Mutations in a nanobody against a thioredoxin family protein

The surface covered by this nanobody runs across helices, loops and strands of a thioredoxin family protein from uncultured Sneathia sp., mixing aromatic and aliphatic side chains with charged ones. All structures and binding effects described here were computed, not measured, and may be mistaken.

Target sequence: MKKVLLIALLNMLAFSQVTYCKIIEYNKGNDTVELYKTLTQNKKIIVEFYSPTCEPCKRMSVTLNEIQDKIKYDIIKINYRKYNNISELYDINSVPRIIVFENGKPTKQIRGAWDNKYLIENLK

Starting nanobody, numbered sequentially: QVQLVESGGGVVQTGDSLMLSCTVSGHTLRYLSIGWFRQTPRKQREFVAAIIGFDDSTIYGNSVKGRFTVSRDNAKNMVYLRMNSLKPEDTAVYFCAVVVQTFSDTPRPSQVLYWGQGTQVTVSS

Structure prediction before any mutation:
């Protein structure tokens, strides 16, 4: 996420130092090396494992979009069945699953779907 | 793209010390977590020791704790395994590996992104 949005000095949607959480669908292939590079190059980043056919995952997706402006770390969403090598690496056997990474190290996880207040409090 | 090359294996006597080296290329070593695994014939690879990226914390398998020390030199892109008080049961091919961190205390072979080719250590009775 860019730290300064001053290029468009008429930026009606962003103040000069405002940072926004990005929610990014993972699409860099089943080779875990690219995810590992992302995880180790970010001081703190959030990964959410999901399945498109999982109803709690759909609710979580809506919740994450609603609170996006209250979370200051990027969120990577990973289809856990499509990227089974990654899912096995992190022992993902149920979804939705959130893992918070700090310099590539998992420091926190959230199992299951939760509401806005819970996610804001636990992902800040 | 990351490559790992082990060196320093050989034949030693019970009670001897030996130091293995692992040269890491293709990525900045500081960010990588590096593990040592070993394998005897007909057995699965066993975790030996690891040094964790960024904070240099170390993890040891129960059979080697107190005898083996893992360390690294980020400027030289080298990871070391110093093995003291060697026993015949330490005889194995030793592999350097890039591991990902999970919530598990002990890295498993399934957590390995890249393996080295291995170096043989033989401890004679």
């Amino acid at each position: 996420m860019k730290k300064v949005l001053l290029i468009a000095l008429l930026n009606m949607l962003a103040f000069s130092q405002v940072t926004y959480c990005k929610i990014i669908e993972y699409n860099k292939g089943n080779d875990t090396v690219e995810l590992y590079k992302t995880l180790t190059q970010n001081k703190k980043i959030i990964v959410e494992f999901y399945s498109p056919t999982c109803e709690p995952c759909k609710r979580m997706s809506v919740t994450l979009n609603e609170i996006q402006d209250k979370i200051k770390y990027d969120i990577i969403k990973i289809n856990y069945r499509k990227y089974n090598n990654i899912s096995e690496l992190y022992d993902i056997n149920s979804v939705p699953r959130i893992i918070v990474f700090e310099n590539g190290k998992p420091t926190k996880q959230i199992r299951g779907a939760w509401d806005n207040k819970y996610l804001i409090e636990n992902l800040k | 793209q990351v490559q790992l090359v082990e060196s320093g294996g050989g034949v030693v006597q019970t009670g001897d010390s030996l130091m293995l080296s692992c040269t890491v290329s293709g990525h900045t070593l500081r960010y990588l977590s590096i593990g040592w695994f070993r394998q005897t014939p007909r057995k699965q690879r066993e975790f030996v020791a690891a040094i964790i990226g960024f904070d240099d914390s170390t993890i040891y398998g129960n059979s080697v704790k107190g005898r083996f020390t893992v360390s690294r030199d980020n400027a030289k892109n080298m990871v070391y395994l110093r093995m003291n008080s060697l026993k015949p049961e330490d005889t194995a091919v030793y592999f350097c590996a890039v591991v990902v961190q999970t919530f598990s205390d002990t890295p498993r072979p399934s957590q390995v992104l890249y393996w080295g080719q291995g170096t043989q250590v033989t401890v004679s009775s």

The starting design served as the initial running best. Residues belong to the binder unless marked as the target's.

The first candidate combined His27Asn in CDR1 with Phe103Pro in CDR3. His27 had rested against target Lys37, and Phe103 against target Ile99 and the stretch from Pro106 to Gln109. When the pair was introduced, predicted binding was greatly weakened. No reliable pose emerged. Proline removes the aromatic ring and constrains the backbone, a plausible cost, though Asn27 may have contributed.

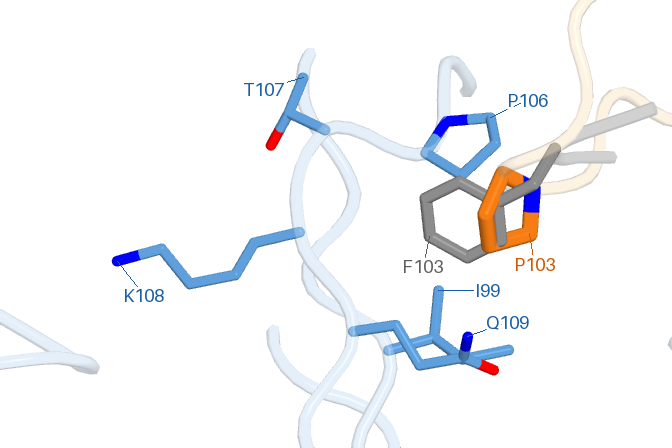
Phe103Pro beside target Ile99 and Pro106 to Gln109, with the old side chain gray, the new one orange and target residues blue. In every panel, a dashed line is a polar contact in that particular model; the text follows the consensus of the predictions, so the two can differ.

Val99Tyr and Phe103Tyr changed a CDR3 residue that grazed target Tyr36 and the ring lying on the target's strands. After these mutations, the binder was predicted to bind more loosely. Its placement was uncertain, leaving open whether the bulk at 99 or the hydroxyl at 103 mattered.

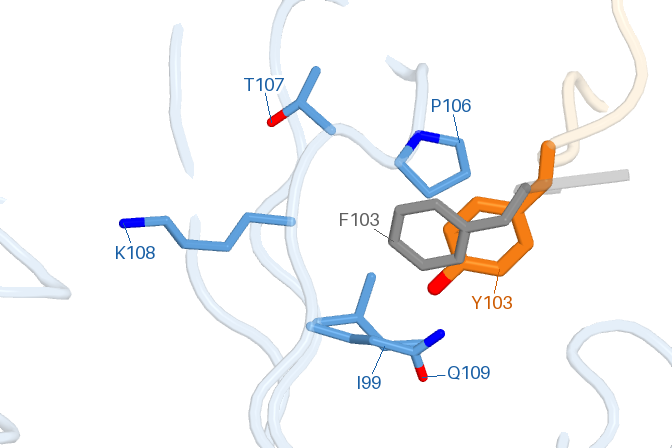
Phe103Tyr with target Ile99 and Pro106 to Gln109.

Phe103Tyr was next paired with Tyr114Val, at a CDR3 position that had leaned on target Val33. Here the mutations lowered predicted binding sharply. Again there was no dependable pose from which to infer a cause.

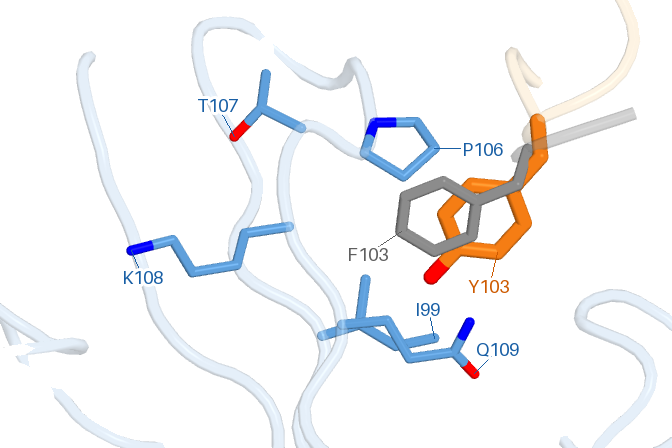
Phe103Tyr near target Ile99 and Pro106 to Gln109.

Ile34Val altered a CDR1 residue without lasting target contact, while Gln111Asp altered a CDR3 residue that brushed target Leu89. The computed verdict on this candidate was that it was inconsequential. Val34 stayed clear and Asp111 remained marginal, although Thr102 gained contact with target Leu89. Neither replaced side chain appeared to have supplied much.

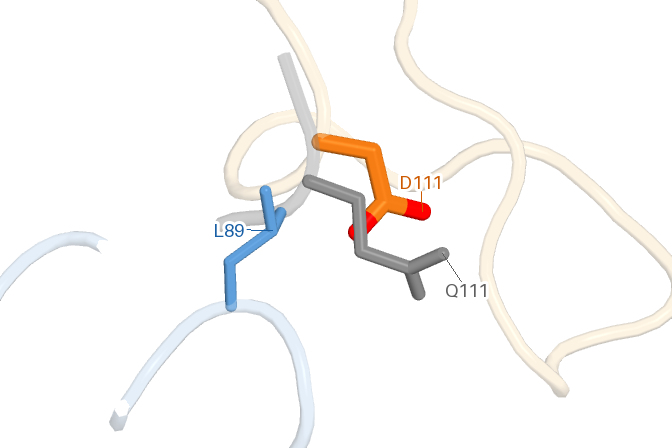
Gln111Asp beside target Leu89.

Ile52Leu changed a CDR2 residue with no persistent target contact. Where this mutation was made, predicted affinity was preserved. Leucine also stayed off the target, as might be expected of a conservative exchange outside the interface.

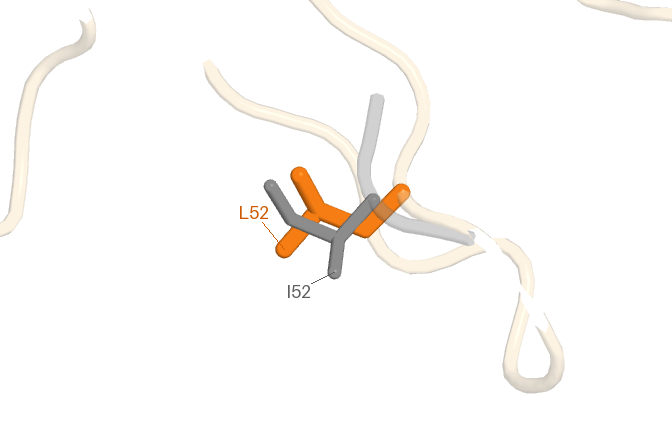
Ile52Leu, with no target residue close enough to draw.

Val98Leu enlarged a CDR3 residue at the edge of target Tyr36, and Phe103Val shrank the side chain spanning the target's strands. When both were introduced, modelled binding was weakened. Leu98 now packed against Tyr36, but Val103 reached only target Pro106. The lost coverage probably outweighed the added packing.

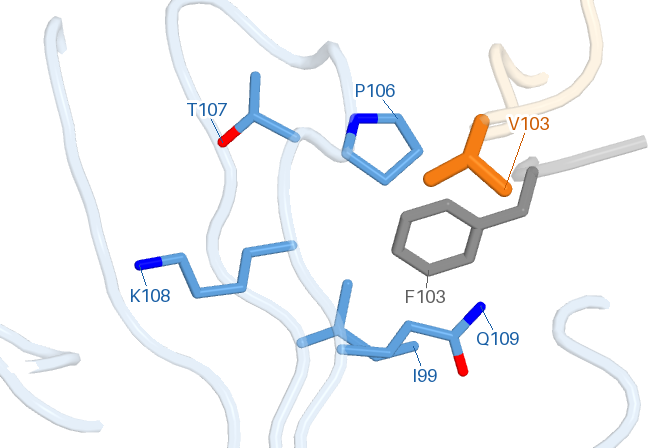
Phe103Val with target Ile99 and Pro106 to Gln109.

Leu32Tyr in CDR1 came with Gln101Tyr in CDR3. Leu32 had skimmed target Tyr36, and Gln101 had lain against target Lys105. After these mutations, looser binding was predicted. The new rings packed against those same partners, so the contacts did not explain the decline.

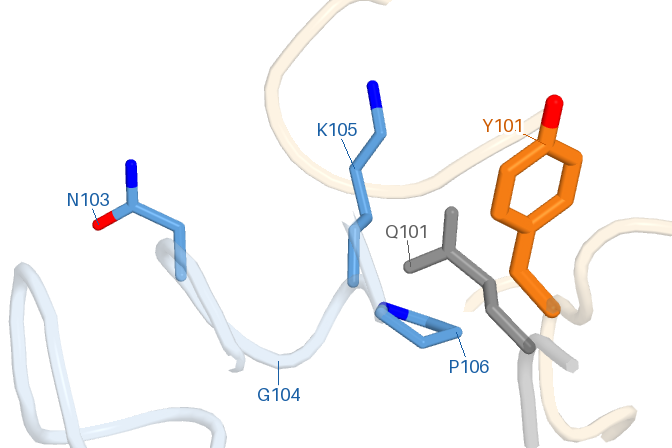
Gln101Tyr beside target Asn103, Gly104, Lys105 and Pro106.

Leu32Ile revisited that light contact with target Tyr36. Here the mutation kept predicted binding steady. Isoleucine sat more fully against the ring, suggesting that extra contact at this position was worth little by itself.

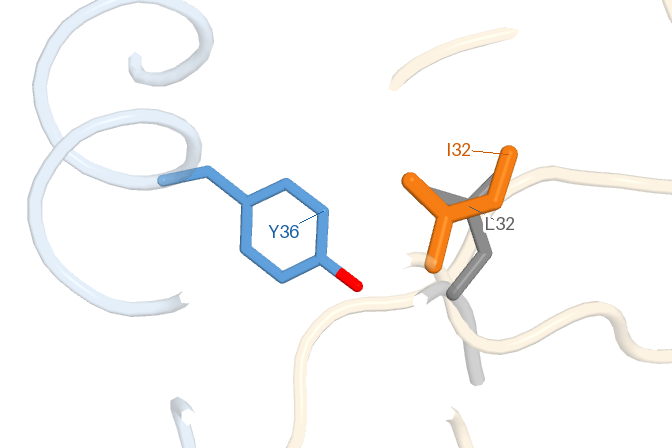
Leu32Ile beside target Tyr36.

Ser57Glu changed a CDR2 residue without a stable target partner, and Gln111Asn shortened the side chain that grazed target Leu89. The pair was computed to be beneficial and became the running best. Glu57 formed a salt bridge with target Lys105, while Asn111 hydrogen-bonded to target Asp91 and the backbone of target Leu89. Thr102 also gained a hydrogen bond to Asp91, and Gln101 reached target Pro106. Complementary charge and a better placed amide could both have helped, but their shares were not separated.

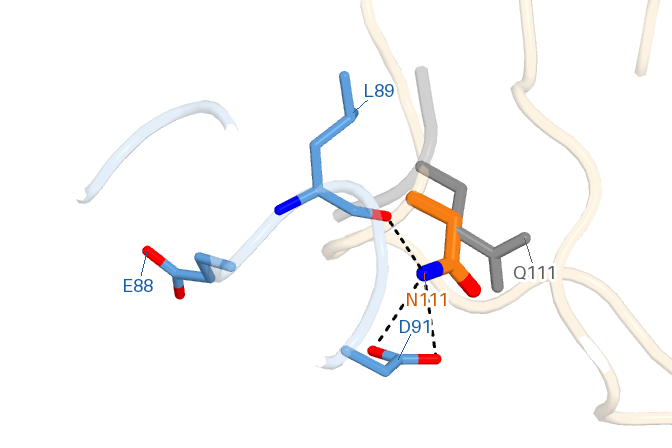
Gln111Asn with target Glu88, Leu89 and Asp91.

On that background, Phe54Gly removed a CDR2 ring from target Asn103, and Gln101Leu replaced the amide lying against target Lys105 and Pro106. Where these mutations were made, predicted affinity slipped. Gly54 only brushed target Thr40, and Leu101 kept Lys105 alone. Hydrogen bonds appeared to target Tyr36 and Asp31, but the Glu57 salt bridge and some packing on target Tyr36 and Tyr90 disappeared, suggesting a less favorable seating.

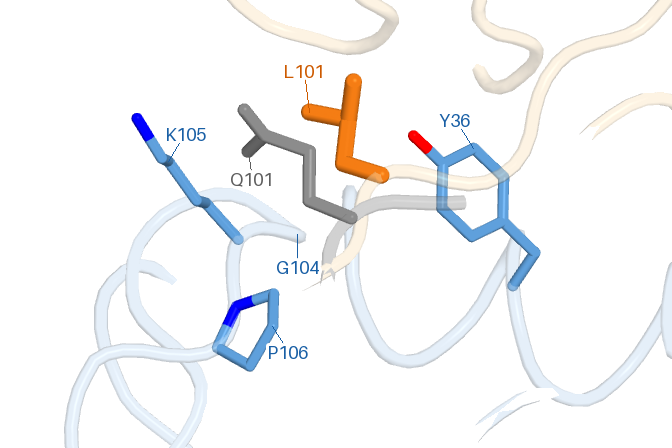
Gln101Leu with target Tyr36, Gly104, Lys105 and Pro106.

Phe103Tyr returned with Tyr114Leu, changing the residues on the target's strands and on target Val33, respectively. When they entered the running best, predicted binding was weakened. Tyr103 hydrogen-bonded to the backbone of target Lys108 but lost target Ile99. Leu114 lost steady contact, while Leu113 picked up Val33. Every candidate carrying Tyr103 had fared worse, hinting that a hydroxyl suited this site poorly, though it was never tested alone.

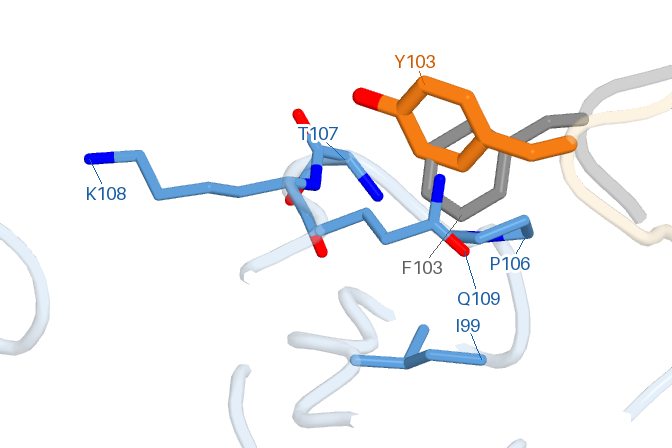
Phe103Tyr against target Ile99 and Pro106 to Gln109.

Glu57Tyr replaced the carboxylate paired with target Lys105. After this mutation, the binder was expected to bind more loosely. Tyr57 found no lasting partner, which supported the inference that the negative charge had been useful.

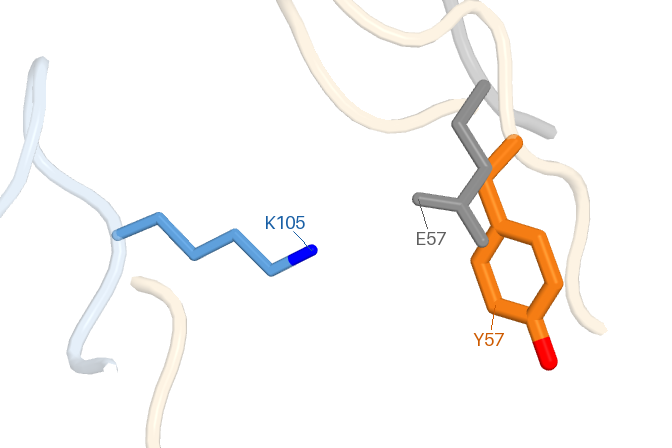
Glu57Tyr near target Lys105.

Tyr31Thr changed a CDR1 residue that lightly touched target Tyr36 and Thr40. It came with Val100Lys, at a CDR3 position nestled against target Tyr36, Leu89 and Tyr90. Here the mutations lowered predicted binding greatly. No trustworthy pose resulted. Burying a charge in that hydrophobic patch was a likely penalty, although the threonine's effect was unknown.

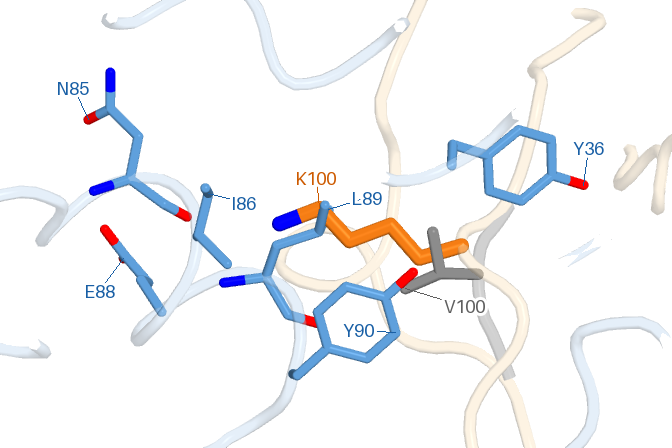
Val100Lys laid onto the earlier design's pose, with target Tyr36, Asn85, Ile86, Glu88, Leu89 and Tyr90.

His27Trp enlarged the residue on target Lys37, and Leu113Ser shrank a CDR3 residue packed against target Thr32 and Tyr36. The computed verdict was strongly detrimental. Trp27 added target Gln41, while Ser113 hydrogen-bonded to Thr32 and touched target Val33 but left Tyr36. The Glu57 salt bridge also vanished, as did the contacts of Val100 with target Tyr90 and Gln101 with target Pro106. Losing leucine's hydrophobic bulk may have unsettled the interface, as may adding tryptophan's.

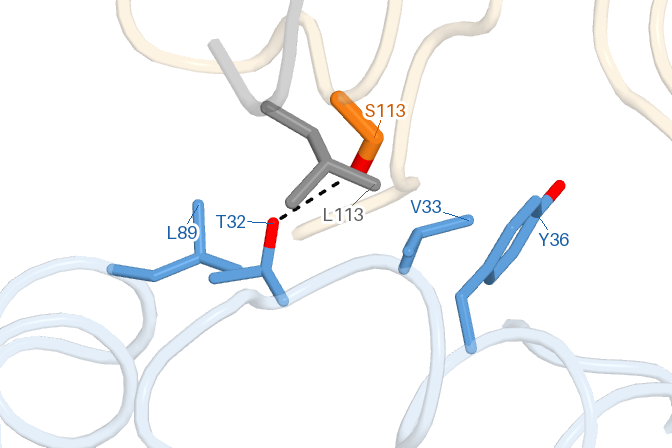
Leu113Ser with target Thr32, Val33, Tyr36 and Leu89.

Phe54Tyr added a hydroxyl to the ring on target Asn103. Alongside it, Thr102Phe replaced a CDR3 residue that packed on target Tyr90 and Asp91 and hydrogen-bonded to the latter. Where both were made, predicted affinity fell steeply. The pose was unresolved, but phenylalanine could not supply that side-chain hydrogen bond and may have crowded the site.

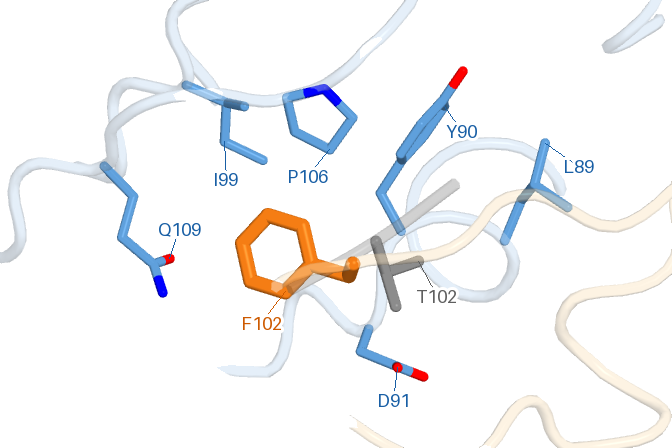
Thr102Phe with target Leu89, Tyr90, Asp91, Ile99, Pro106 and Gln109.

Tyr114Ile exchanged the ring on target Val33 for a branched aliphatic group. When it was introduced, predicted binding improved, and this candidate became the running best. Ile114 only grazed Val33, while Leu113 gained packing there. The same shift had accompanied Leu114, so it did not fully explain the gain. Valine and leucine had been tried here only with Phe103Tyr, which may have masked any benefit.

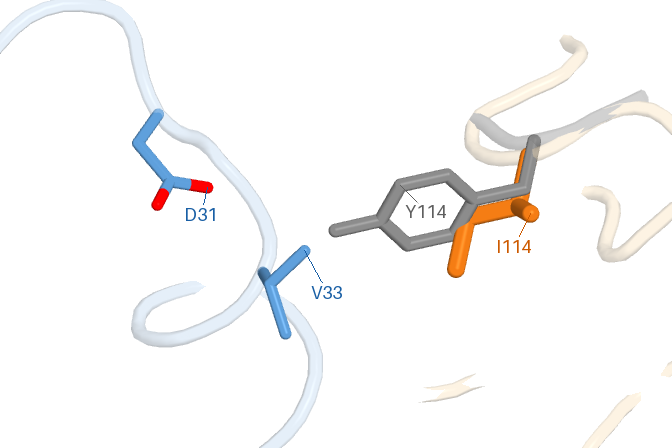
Tyr114Ile beside target Asp31 and Val33.

Asn111Asp replaced the amide bonded to target Asp91 and the Leu89 backbone. After this mutation, much looser binding was predicted. Asp111 made no steady contact. Despite new contacts with target Tyr36 and Gln41, the Asp55 salt bridge to target Lys105 was lost, along with packing on target Tyr90 and Pro106. Aspartate lacks asparagine's side-chain hydrogen-bond donor, which probably explains why it was costly here yet tolerated in place of Gln111, which had made no such bonds.

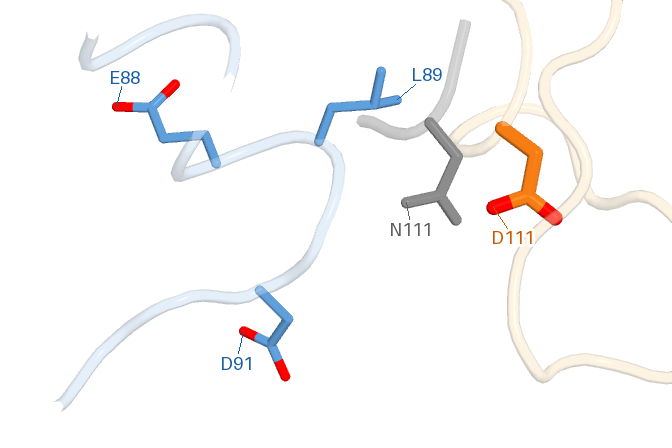
Asn111Asp with target Glu88, Leu89 and Asp91.

The best design overall carried Ser57Glu, Gln111Asn and Tyr114Ile and was predicted to bind far better than the start. Its interface was modelled with moderate confidence. In that model Arg108 formed a salt bridge with target Asp91, and Asp55 rather than Glu57 paired with target Lys105, leaving the exact role of Glu57 uncertain.

Final nanobody: QVQLVESGGGVVQTGDSLMLSCTVSGHTLRYLSIGWFRQTPRKQREFVAAIIGFDDETIYGNSVKGRFTVSRDNAKNMVYLRMNSLKPEDTAVYFCAVVVQTFSDTPRPSNVLIWGQGTQVTVSS

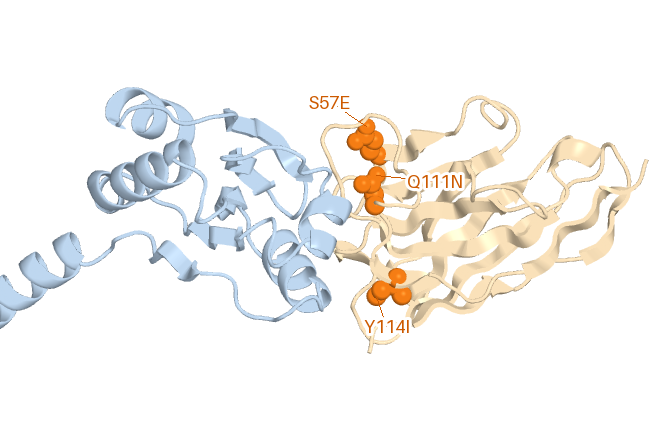
The final complex, with the target pale blue, the binder pale orange and side chains differing from the start as orange spheres.

The predictions favored an interface carried mainly by CDR3, with phenylalanine at 103 across the target's strands, valine at 100 against target Tyr36, Leu89 and Tyr90, and leucine at 113 on the target helix bearing Thr32, Val33 and Tyr36. Around target Asp91 they favored small hydrogen-bond donors, Thr102 and Asn111, and near target Lys105 an acidic CDR2. Single mutations supported Asn111 over aspartate, Glu57 over tyrosine and Ile114 over tyrosine. On the less certain evidence of paired mutations, the predictions argued against replacing Phe103 or Gln101, removing the ring at 54, placing charge at 100, adding bulk at 102 or putting a small polar residue at 113.